A histidine projects from a helical surface rich in alanine and edged with arginines on 3-phenylpropionate-dihydrodiol/cinnamic acid-dihydrodiol dehydrogenase, the target of this nanobody.

Target sequence: MSIAIVTGGASGIGRAIATSLVARGDTVVVTDINAAGAQAVADKLNTLGKGKATAAALDVTDADAVADLFTGVKAEHGRLDLVFNNAGISIGGAAEELTLAHWDRAIDINLKGVVHGVHAAYPIMLEQRSGHIVNTASLAGLVPMPLGIPYTATKHAVVGLSLGLRAEAAGRGVKVSVVCPSFVDTPLLTNVNPDLPATSMSGDAKDDIQKAAPRLYTAEKLAADIMRGVDRNKALIVAPAHGRAAWRGVRLNPGAATRVAGLAVSRIRSGK

Starting nanobody: EVQLVESGGGLVQAGGSLRLSCVASGIPLEYFMIAWYRQPPGNERDWVATIFLDYIEYADSVKGRFTVSRDNAKNTLYLQMNSLEPEDTATYYCWDMVFNIWGQGTLVTVSS

This is the structural model for those sequences.
């Protein structure tokens, strides 16, 4: 039985991870900026008759709130075993359509939100000489994903920081993994940023992904793969695994990989 | 027009072999990320294998039994399936991630 925190746990991958943790008997704090959504998830999970869940409202961009929540969980339960820094948003649009506000939003949530979780959890886990930090990046953290470059940039940064921290944590009892999901049915692709200028990519991304990958992976199946990777202490968890070949191709031949990405952009633009 | 067409499916006894083909038109397969997926009856599609450039990855359930290869002159991707088991019964699809194109599928039935 483990004590876990999941950010972005009200929906999508985070909800599915929380579900997997409770189903195996863990105690999970489901956190989200959507307080009502987090509570609904916790209530549902408590009907399973296995582990237990509580909810907490949390804006991951608020470093003090993150620190307070994480230290509070440690104080209440005596330990913090797992942290899933999963909260994130998508930003879509051609580079010329995106404003610095789009960039700031992506950086504040996708990158700083993870940094705040790491900053709060790592000292606790070092003191324990135990724990596992799991950061959600994306396939876009491994390949040159166009038409959303703030998202791509932040997810690459999450991969880099995770692997760097894993190297520092080696031999100190703390584990670090980064998850690179793709083609998952999740509200991330349908989230809009109503306080930001619209782009040509507004509203259509989920429909295109669902057509492309007709229920290839539910969030539940993805969470199962993630938990297997976490249990095996994998540095990089690519799920679905089809993305591993893409990652290796990019690393050894980035010129060819960017040409392929450019062909995909050309098709999208001609199809409008 | 980019298209992918699978063929080579059929009925085979357990322990047997089949080779599936995925013929592409409108794209040079050499540069594209192509995956094999399969959909068992009444189930969701499962990933089988992916090729991108010269890198190939296999699902654990087929590793050692299935082999992907490519013939660039024929613009064709192959899935060689050996030591087939009844659990391999499915409709097999090829999928191009770059243009998001699926083939129509080819049915493989493995009898016990």
């Amino acid at each position: 039985m483990s004590i876990a925190i999941v950010t972005g746990g009200a929906s999508g991958i985070g909800r599915a991870i929380a579900t997997s943790l409770v189903a195996r008997g863990d105690t999970v704090v489901v956190t989200d900026i959507n307080a009502a959504g987090a509570q609904a998830v916790a209530d549902k999970l408590n009907t399973l008759g296995k582990g237990k869940a509580t909810a907490a409202a949390l804006d991951v961009t608020d470093a003090d709130a993150v620190a307070d929540l994480f230290t509070g969980v440690k104080a209440e339960h005596g330990r913090l075993d797992l942290v899933f820094n999963n909260a994130g948003i998508s930003i879509g649009g051609a580079a010329e359509e995106l404003t610095l506000a789009h960039w700031d939003r992506a950086i504040d949530i996708n990158l700083k939100g993870v940094v705040h979780g790491v900053h709060a959890a790592y000292p606790i886990m070092l003191e324990q000489r135990s724990g596992h930090i799991v950061n959600t990046a994306s396939l876009a953290g491994l390949v040159p994903m166009p038409l959303g470059i703030p998202y791509t940039a932040t997810k690459h940064a999450v991969v880099g920081l995770s692997l760097g921290l894993r190297a520092e944590a080696a031999g100190r009892g703390v584990k670090v993994s980064v998850v690179c999901p793709s083609f998952v049915d999740t509200p991330l692709l349908t989230n809009v940023n109503p306080d930001l200028p619209a782009t040509s990519m507004s509203g259509d991304a989920k429909d295109d992904i669902q057509k492309a990958a007709p229920r290839l992976y539910t969030a539940e199946k993805l969470a199962a793969d993630i938990m297997r990777g976490v249990d095996r202490n994998k540095a990089l968890i690519v799920a679905p695994a089809h993305g591993r070949a893409a990652w290796r191709g990019v690393r050894l031949n980035p010129g060819a990989a960017t040409r392929v990405a450019g062909l995909a952009v050309s098709r999208i633009r001609s199809g409008k | 027009e980019v298209q992918l067409v699978e063929s080579g499916g059929g009925l085979v006894q357990a322990g047997g072999s089949l080779r599936l083909s995925c013929v592409a038109s409108g794209i040079p397969l050499e540069y594209f990320m192509i995956a094999w997926y399969r959909q068992p009856p009444g189930n969701e599609r499962d990933w089988v294998a992916t090729i991108f450039l010269d890198y190939i990855e296999y699902a654990d359930s087929v590793k050692g039994r299935f082999t992907v290869s490519r013939d660039n002159a024929k613009n064709t991707l192959y899935l060689q399936m050996n030591s087939l088991e009844p659990e391999d019964t499915a409709t097999y699809y090829c999928w191009d991630m770059v243009f998001n194109i699926w083939g129509q599928g080819t049915l493989v039935t493995v009898s016990s």

All structures here are models, and every verdict on whether a mutation helps or harms binding comes from computation rather than measurement. Numbering runs sequentially along each chain, not by an antibody scheme.

That histidine, His242, is initially surrounded by the binder's Met33, Tyr37, Trp47, Thr50 and Trp95. CDR2 covers the target from Arg244 to Val260, while CDR3 reaches Phe183, Ala212 and the helix carrying Leu263, Ala264 and Arg267. The starting nanobody is the first reference, and each variant is built on and compared with the best design so far.

M33F, V98Y and N100L together are predicted to be neutral. In CDR3, Tyr98 keeps valine's contacts with the target's Val260 and Ala264, adds Ala261 and hydrogen-bonds to the Pro144 backbone. However, Phe33 in CDR1 loses methionine's contact with His242, and Leu100 only grazes Ala212. Gains and losses may cancel, and the reference stays.

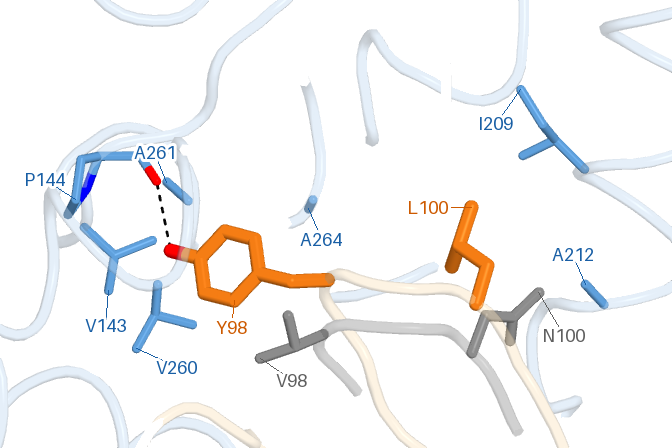
V98Y and N100L near the target's Pro144, Ala212, Val260 and Ala264, with old side chains gray, new ones orange and target residues blue. Only one of the repeated predictions is pictured each time, with dashes for its possible hydrogen bonds; the text counts only contacts that most of the models share.

With Y31S, Y55S and N100D, the modelled interaction gets weaker. The variant cannot be placed reliably, so only the old contacts offer clues. Tyr31 hardly touches the target and Asn100 rests on Ala212, but Tyr55 in CDR2 covers Ala245, Arg248, Gly249 and Leu252. Serine is too small to do the same, a plausible but unisolated cause.

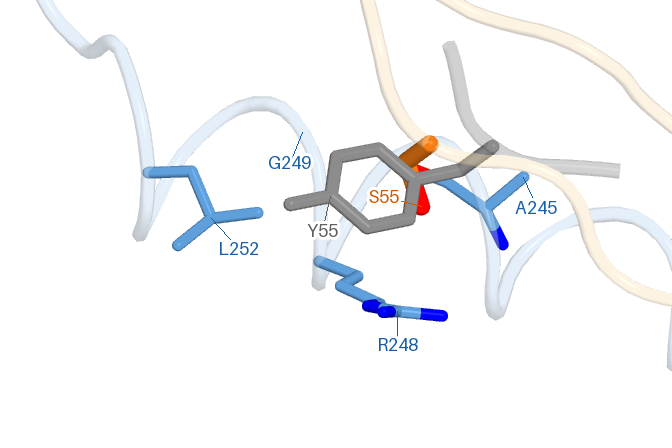
Y55S beside the target's Ala245, Arg248, Gly249 and Leu252.

Combining F52M, E57Q and W95V gives a predicted loss, again without a trustworthy pose. The binder gives up the Phe52 ring lying across small residues from Ala245 to Val260, the charge that pairs Glu57 with Arg244 and Arg248, and the bulk of Trp95 against Phe183 and His242. Any of these could matter.

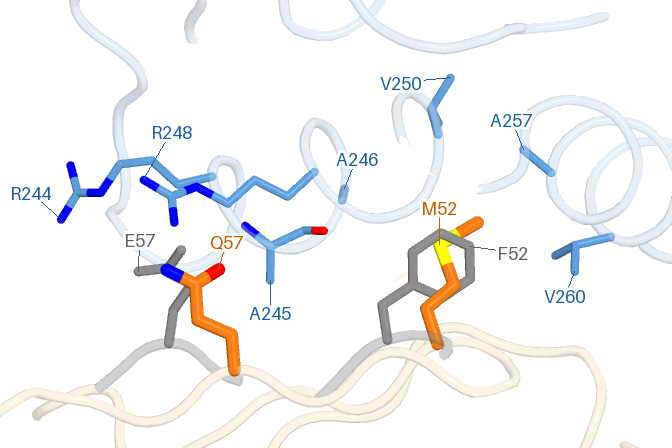
F52M and E57Q with the target's Arg244, Ala245, Arg248, Ala257 and Val260.

The set Y31F, V98P and F99H is computed to be unfavorable, and its binding geometry is uncertain. Proline may constrain CDR3 where Val98 meets Val260 and Ala264, while histidine is more polar than the Phe99 that lies against Leu263 and Arg267.

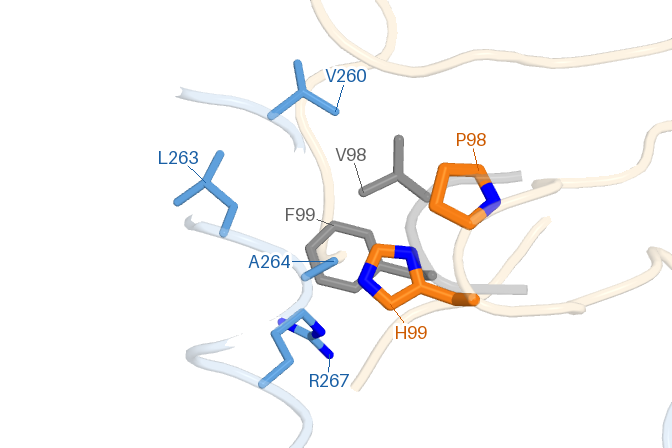
V98P and F99H along the target's Val260, Leu263, Ala264 and Arg267.

M97K, V98F and F99L are jointly predicted to be deleterious. No dependable complex emerges to show the new contacts. Lysine brings a charge where Met97 packs against the target's Phe183, which could be costly, but the two neighboring mutations cannot be judged separately.

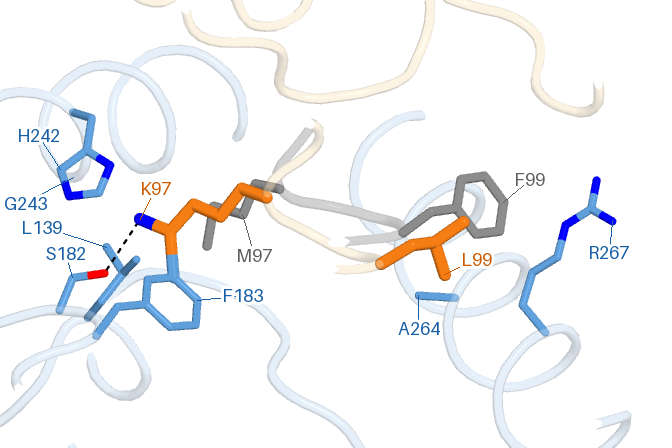
M97K and F99L near the target's Leu139, Phe183, Ala264 and Arg267.

L53V, V98Y and F99L produce a large predicted gain. Tyr98 again hydrogen-bonds to the Pro144 backbone and now packs against Met145, Pro146, Val260 and Ala261, bridging a target loop and helix that valine cannot span. Leu99 settles on Ala264 in place of phenylalanine's Leu263 and Arg267. In CDR2, Val53 gives up leucine's packing on Gly249 and Ala256 and only brushes the surface. Both V98Y and F99L have appeared in variants that did not improve, so context seems important. All three mutations enter the new reference.

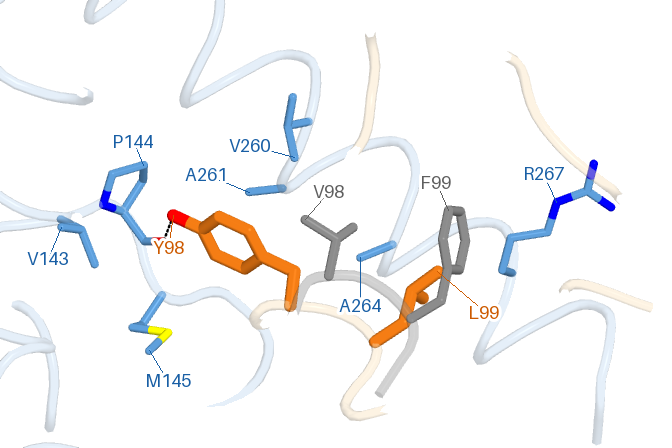
V98Y and F99L among the target's Pro144, Met145, Val260, Ala264 and Arg267.

M97F on its own makes the modelled interaction stronger. In the reference, Met97 barely reaches the target's Leu139, Met145 and Ala246, whereas Phe97 packs against all three. The broader, rigid ring probably fills this nonpolar recess more completely. The variant becomes the reference.

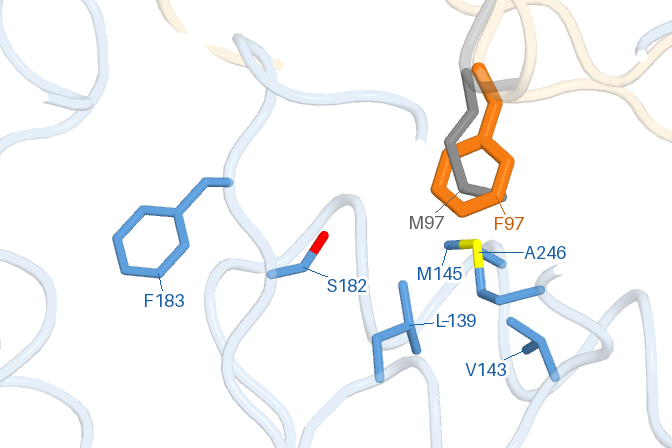
M97F with the target's Leu139, Met145, Phe183 and Ala246.

For I27F, Y55P and Y98W, the result is a large predicted loss. No pose is credible enough to interpret. Ile27 in CDR1 normally touches Arg267, proline removes the Tyr55 ring from Arg248, Gly249 and Leu252, and tryptophan is bulkier than Tyr98 and lacks its hydroxyl. The blame cannot be divided among them.

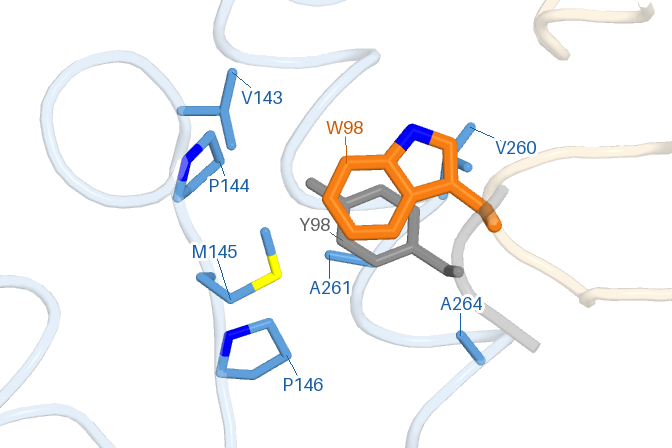
Y98W between the target's Pro144, Met145, Val260 and Ala264.

Y31W, F32V and N100M weaken the modelled interaction. Trp31 gains a contact with the target's Arg259, but Val32 scarcely reaches Val260, where Phe32 covers Val260, Leu263 and Ala264. Met100 trades asparagine's hydrogen bond to the Asp185 backbone for packing on Phe183, Ala212 and Ala213. Tyr98 also loses touch with Met145 and Ala264. Thinner coverage of the helix may outweigh the new contacts.

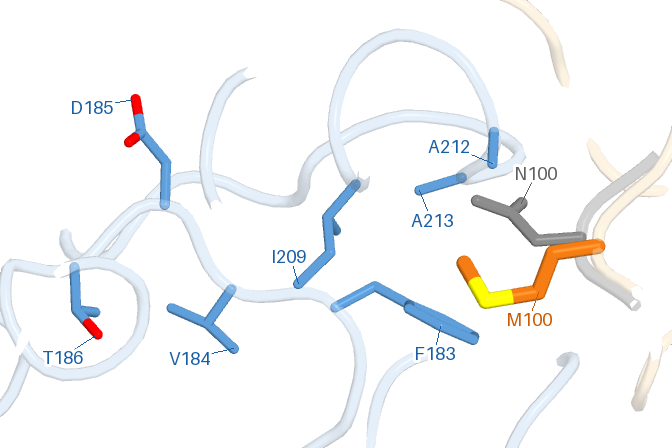
N100M near the target's Phe183, Asp185, Ala212 and Ala213.

The single reversion Y98V is predicted to be strongly deleterious, and the complex is no longer modelled with confidence. Valine cannot supply the hydrogen bond to Pro144 and is too short to span from Met145 to Ala261. This isolates Tyr98 as essential to the current reference, although it does not separate the ring's contribution from the hydroxyl's.

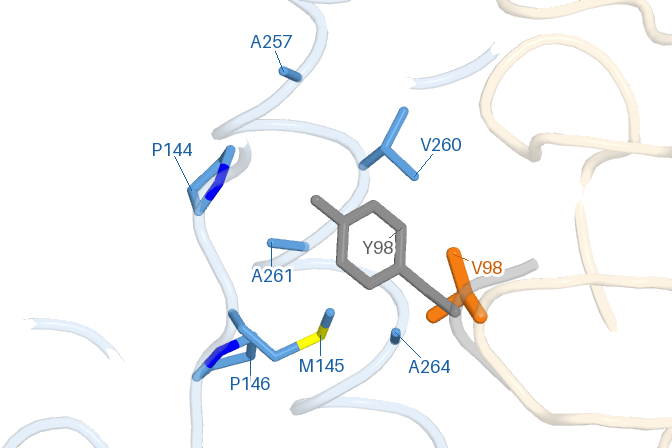
Y98V with the target's Pro144, Met145, Val260 and Ala261.

With L29I, M33E and Y98I, the modelled interaction gets much weaker. The pose shifts, and Ile98 retains only Val260 of tyrosine's partners, echoing the valine result. Glu33 meets His242 and Ala245 and hydrogen-bonds to the Ala246 backbone, but puts a charge on a largely nonpolar patch. Binder position 29 makes no steady contact with either side chain.

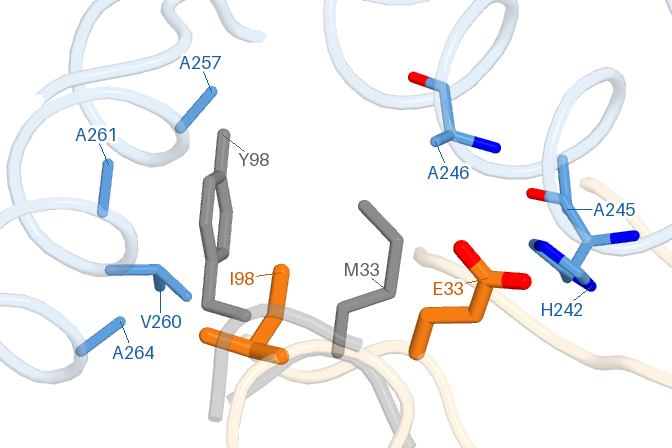
Y98I and M33E near the target's His242, Ala245, Ala246 and Val260.

F52N alone causes a large predicted loss. Asparagine forms a hydrogen bond to the Ala246 backbone but abandons phenylalanine's packing on Gly249, Ala256, Ala257 and Val260. These small, nonpolar target residues appear to form a shallow bed for a ring, which one polar contact cannot replace.

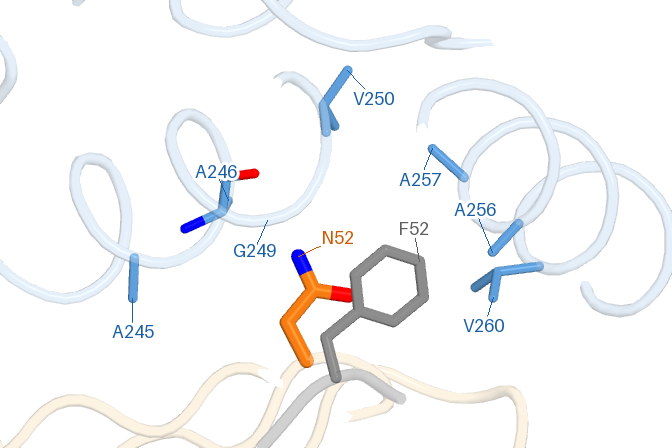
F52N beside the target's Ala246, Gly249, Ala256, Ala257 and Val260.

L99Y is computed to be highly unfavorable. Leu99 in the reference packs on the target's Ala264 and Ile268. Tyrosine keeps Ala264, hydrogen-bonds to its backbone and reaches Arg267, but loses Ile268. A compact aliphatic side chain probably fits this turn of the helix better, though the contacts hardly explain so large an effect.

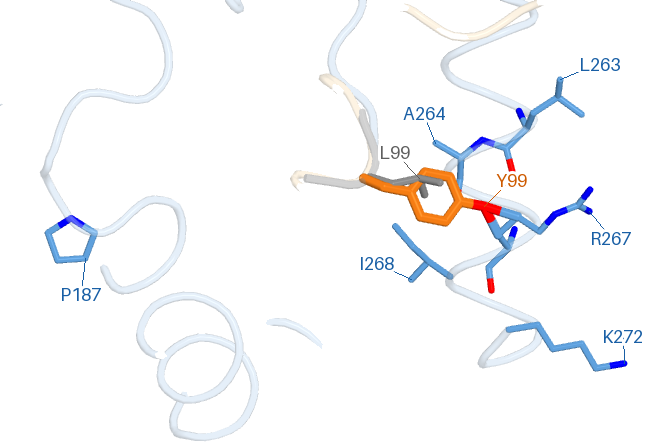
L99Y with the target's Ala264, Arg267 and Ile268.

Under F52Y, the modelled interaction weakens. The ring keeps Gly249 and Val260, adds Val250 and forms hydrogen bonds to the backbone of Asn253 and Ala257. Yet packing on Ala256 and Ala257 disappears, and the binder's Phe32 loses Val260. Retaining a ring seems to limit the damage compared with asparagine, but accommodating the hydroxyl apparently costs more than it returns.

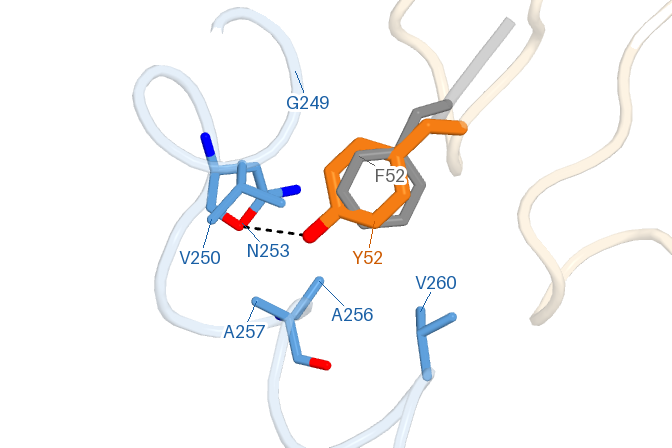
F52Y among the target's Gly249, Val250, Asn253, Ala257 and Val260.

N100H is predicted to be neutral. Histidine loses asparagine's hydrogen bond to the Asp185 backbone and its packing on Asp185 and Pro187, and only skims Phe183, while the binder's Trp102 picks up Pro214. The Asn100 contacts therefore seem dispensable, and the reference is unchanged.

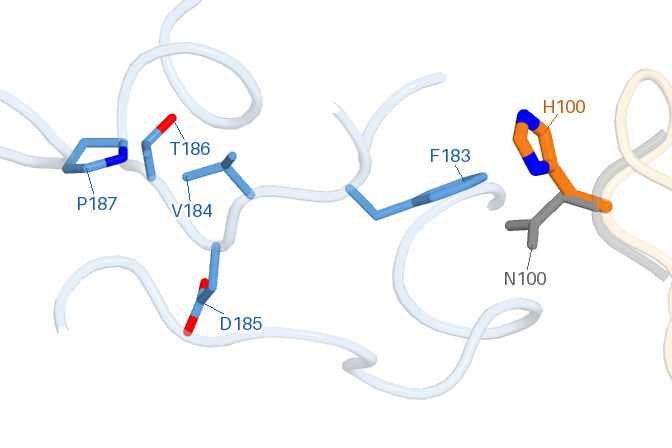
N100H near the target's Phe183, Asp185 and Pro187.

The best design overall carries L53V, M97F, V98Y and F99L. It has a confidently modelled interface and a large predicted gain over the start.

Final nanobody: EVQLVESGGGLVQAGGSLRLSCVASGIPLEYFMIAWYRQPPGNERDWVATIFVDYIEYADSVKGRFTVSRDNAKNTLYLQMNSLEPEDTATYYCWDFYLNIWGQGTLVTVSS

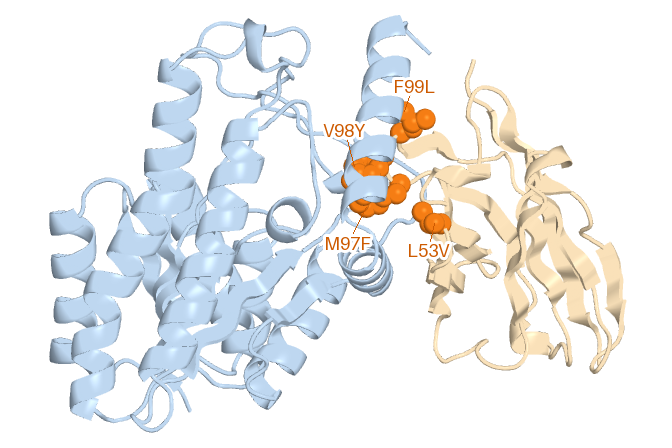
The final complex, with the target pale blue, the binder pale orange and side chains that differ from the start as orange spheres.

The predictions favor a binder that lays well-fitted, mostly nonpolar side chains over this target's helices and the adjoining loop. CDR3 needs Tyr98 to bridge the Pro144 backbone and the helix at Val260 to Ala264, with Phe97 against Leu139, Met145 and Ala246, and leucine rather than tyrosine at 99 beside Ile268. CDR2 needs a nonpolar ring at 52 over Gly249, Ala256 and Ala257. Phe32, Tyr55, Trp95 and the salt bridge from Glu57 to Arg248 are sensible to keep, although they were changed only in combination, while position 100 shows some tolerance. The predictions argue against short aliphatic residues at 98, and against trading close packing at 52 or 99 for polar groups, even when these form new hydrogen bonds.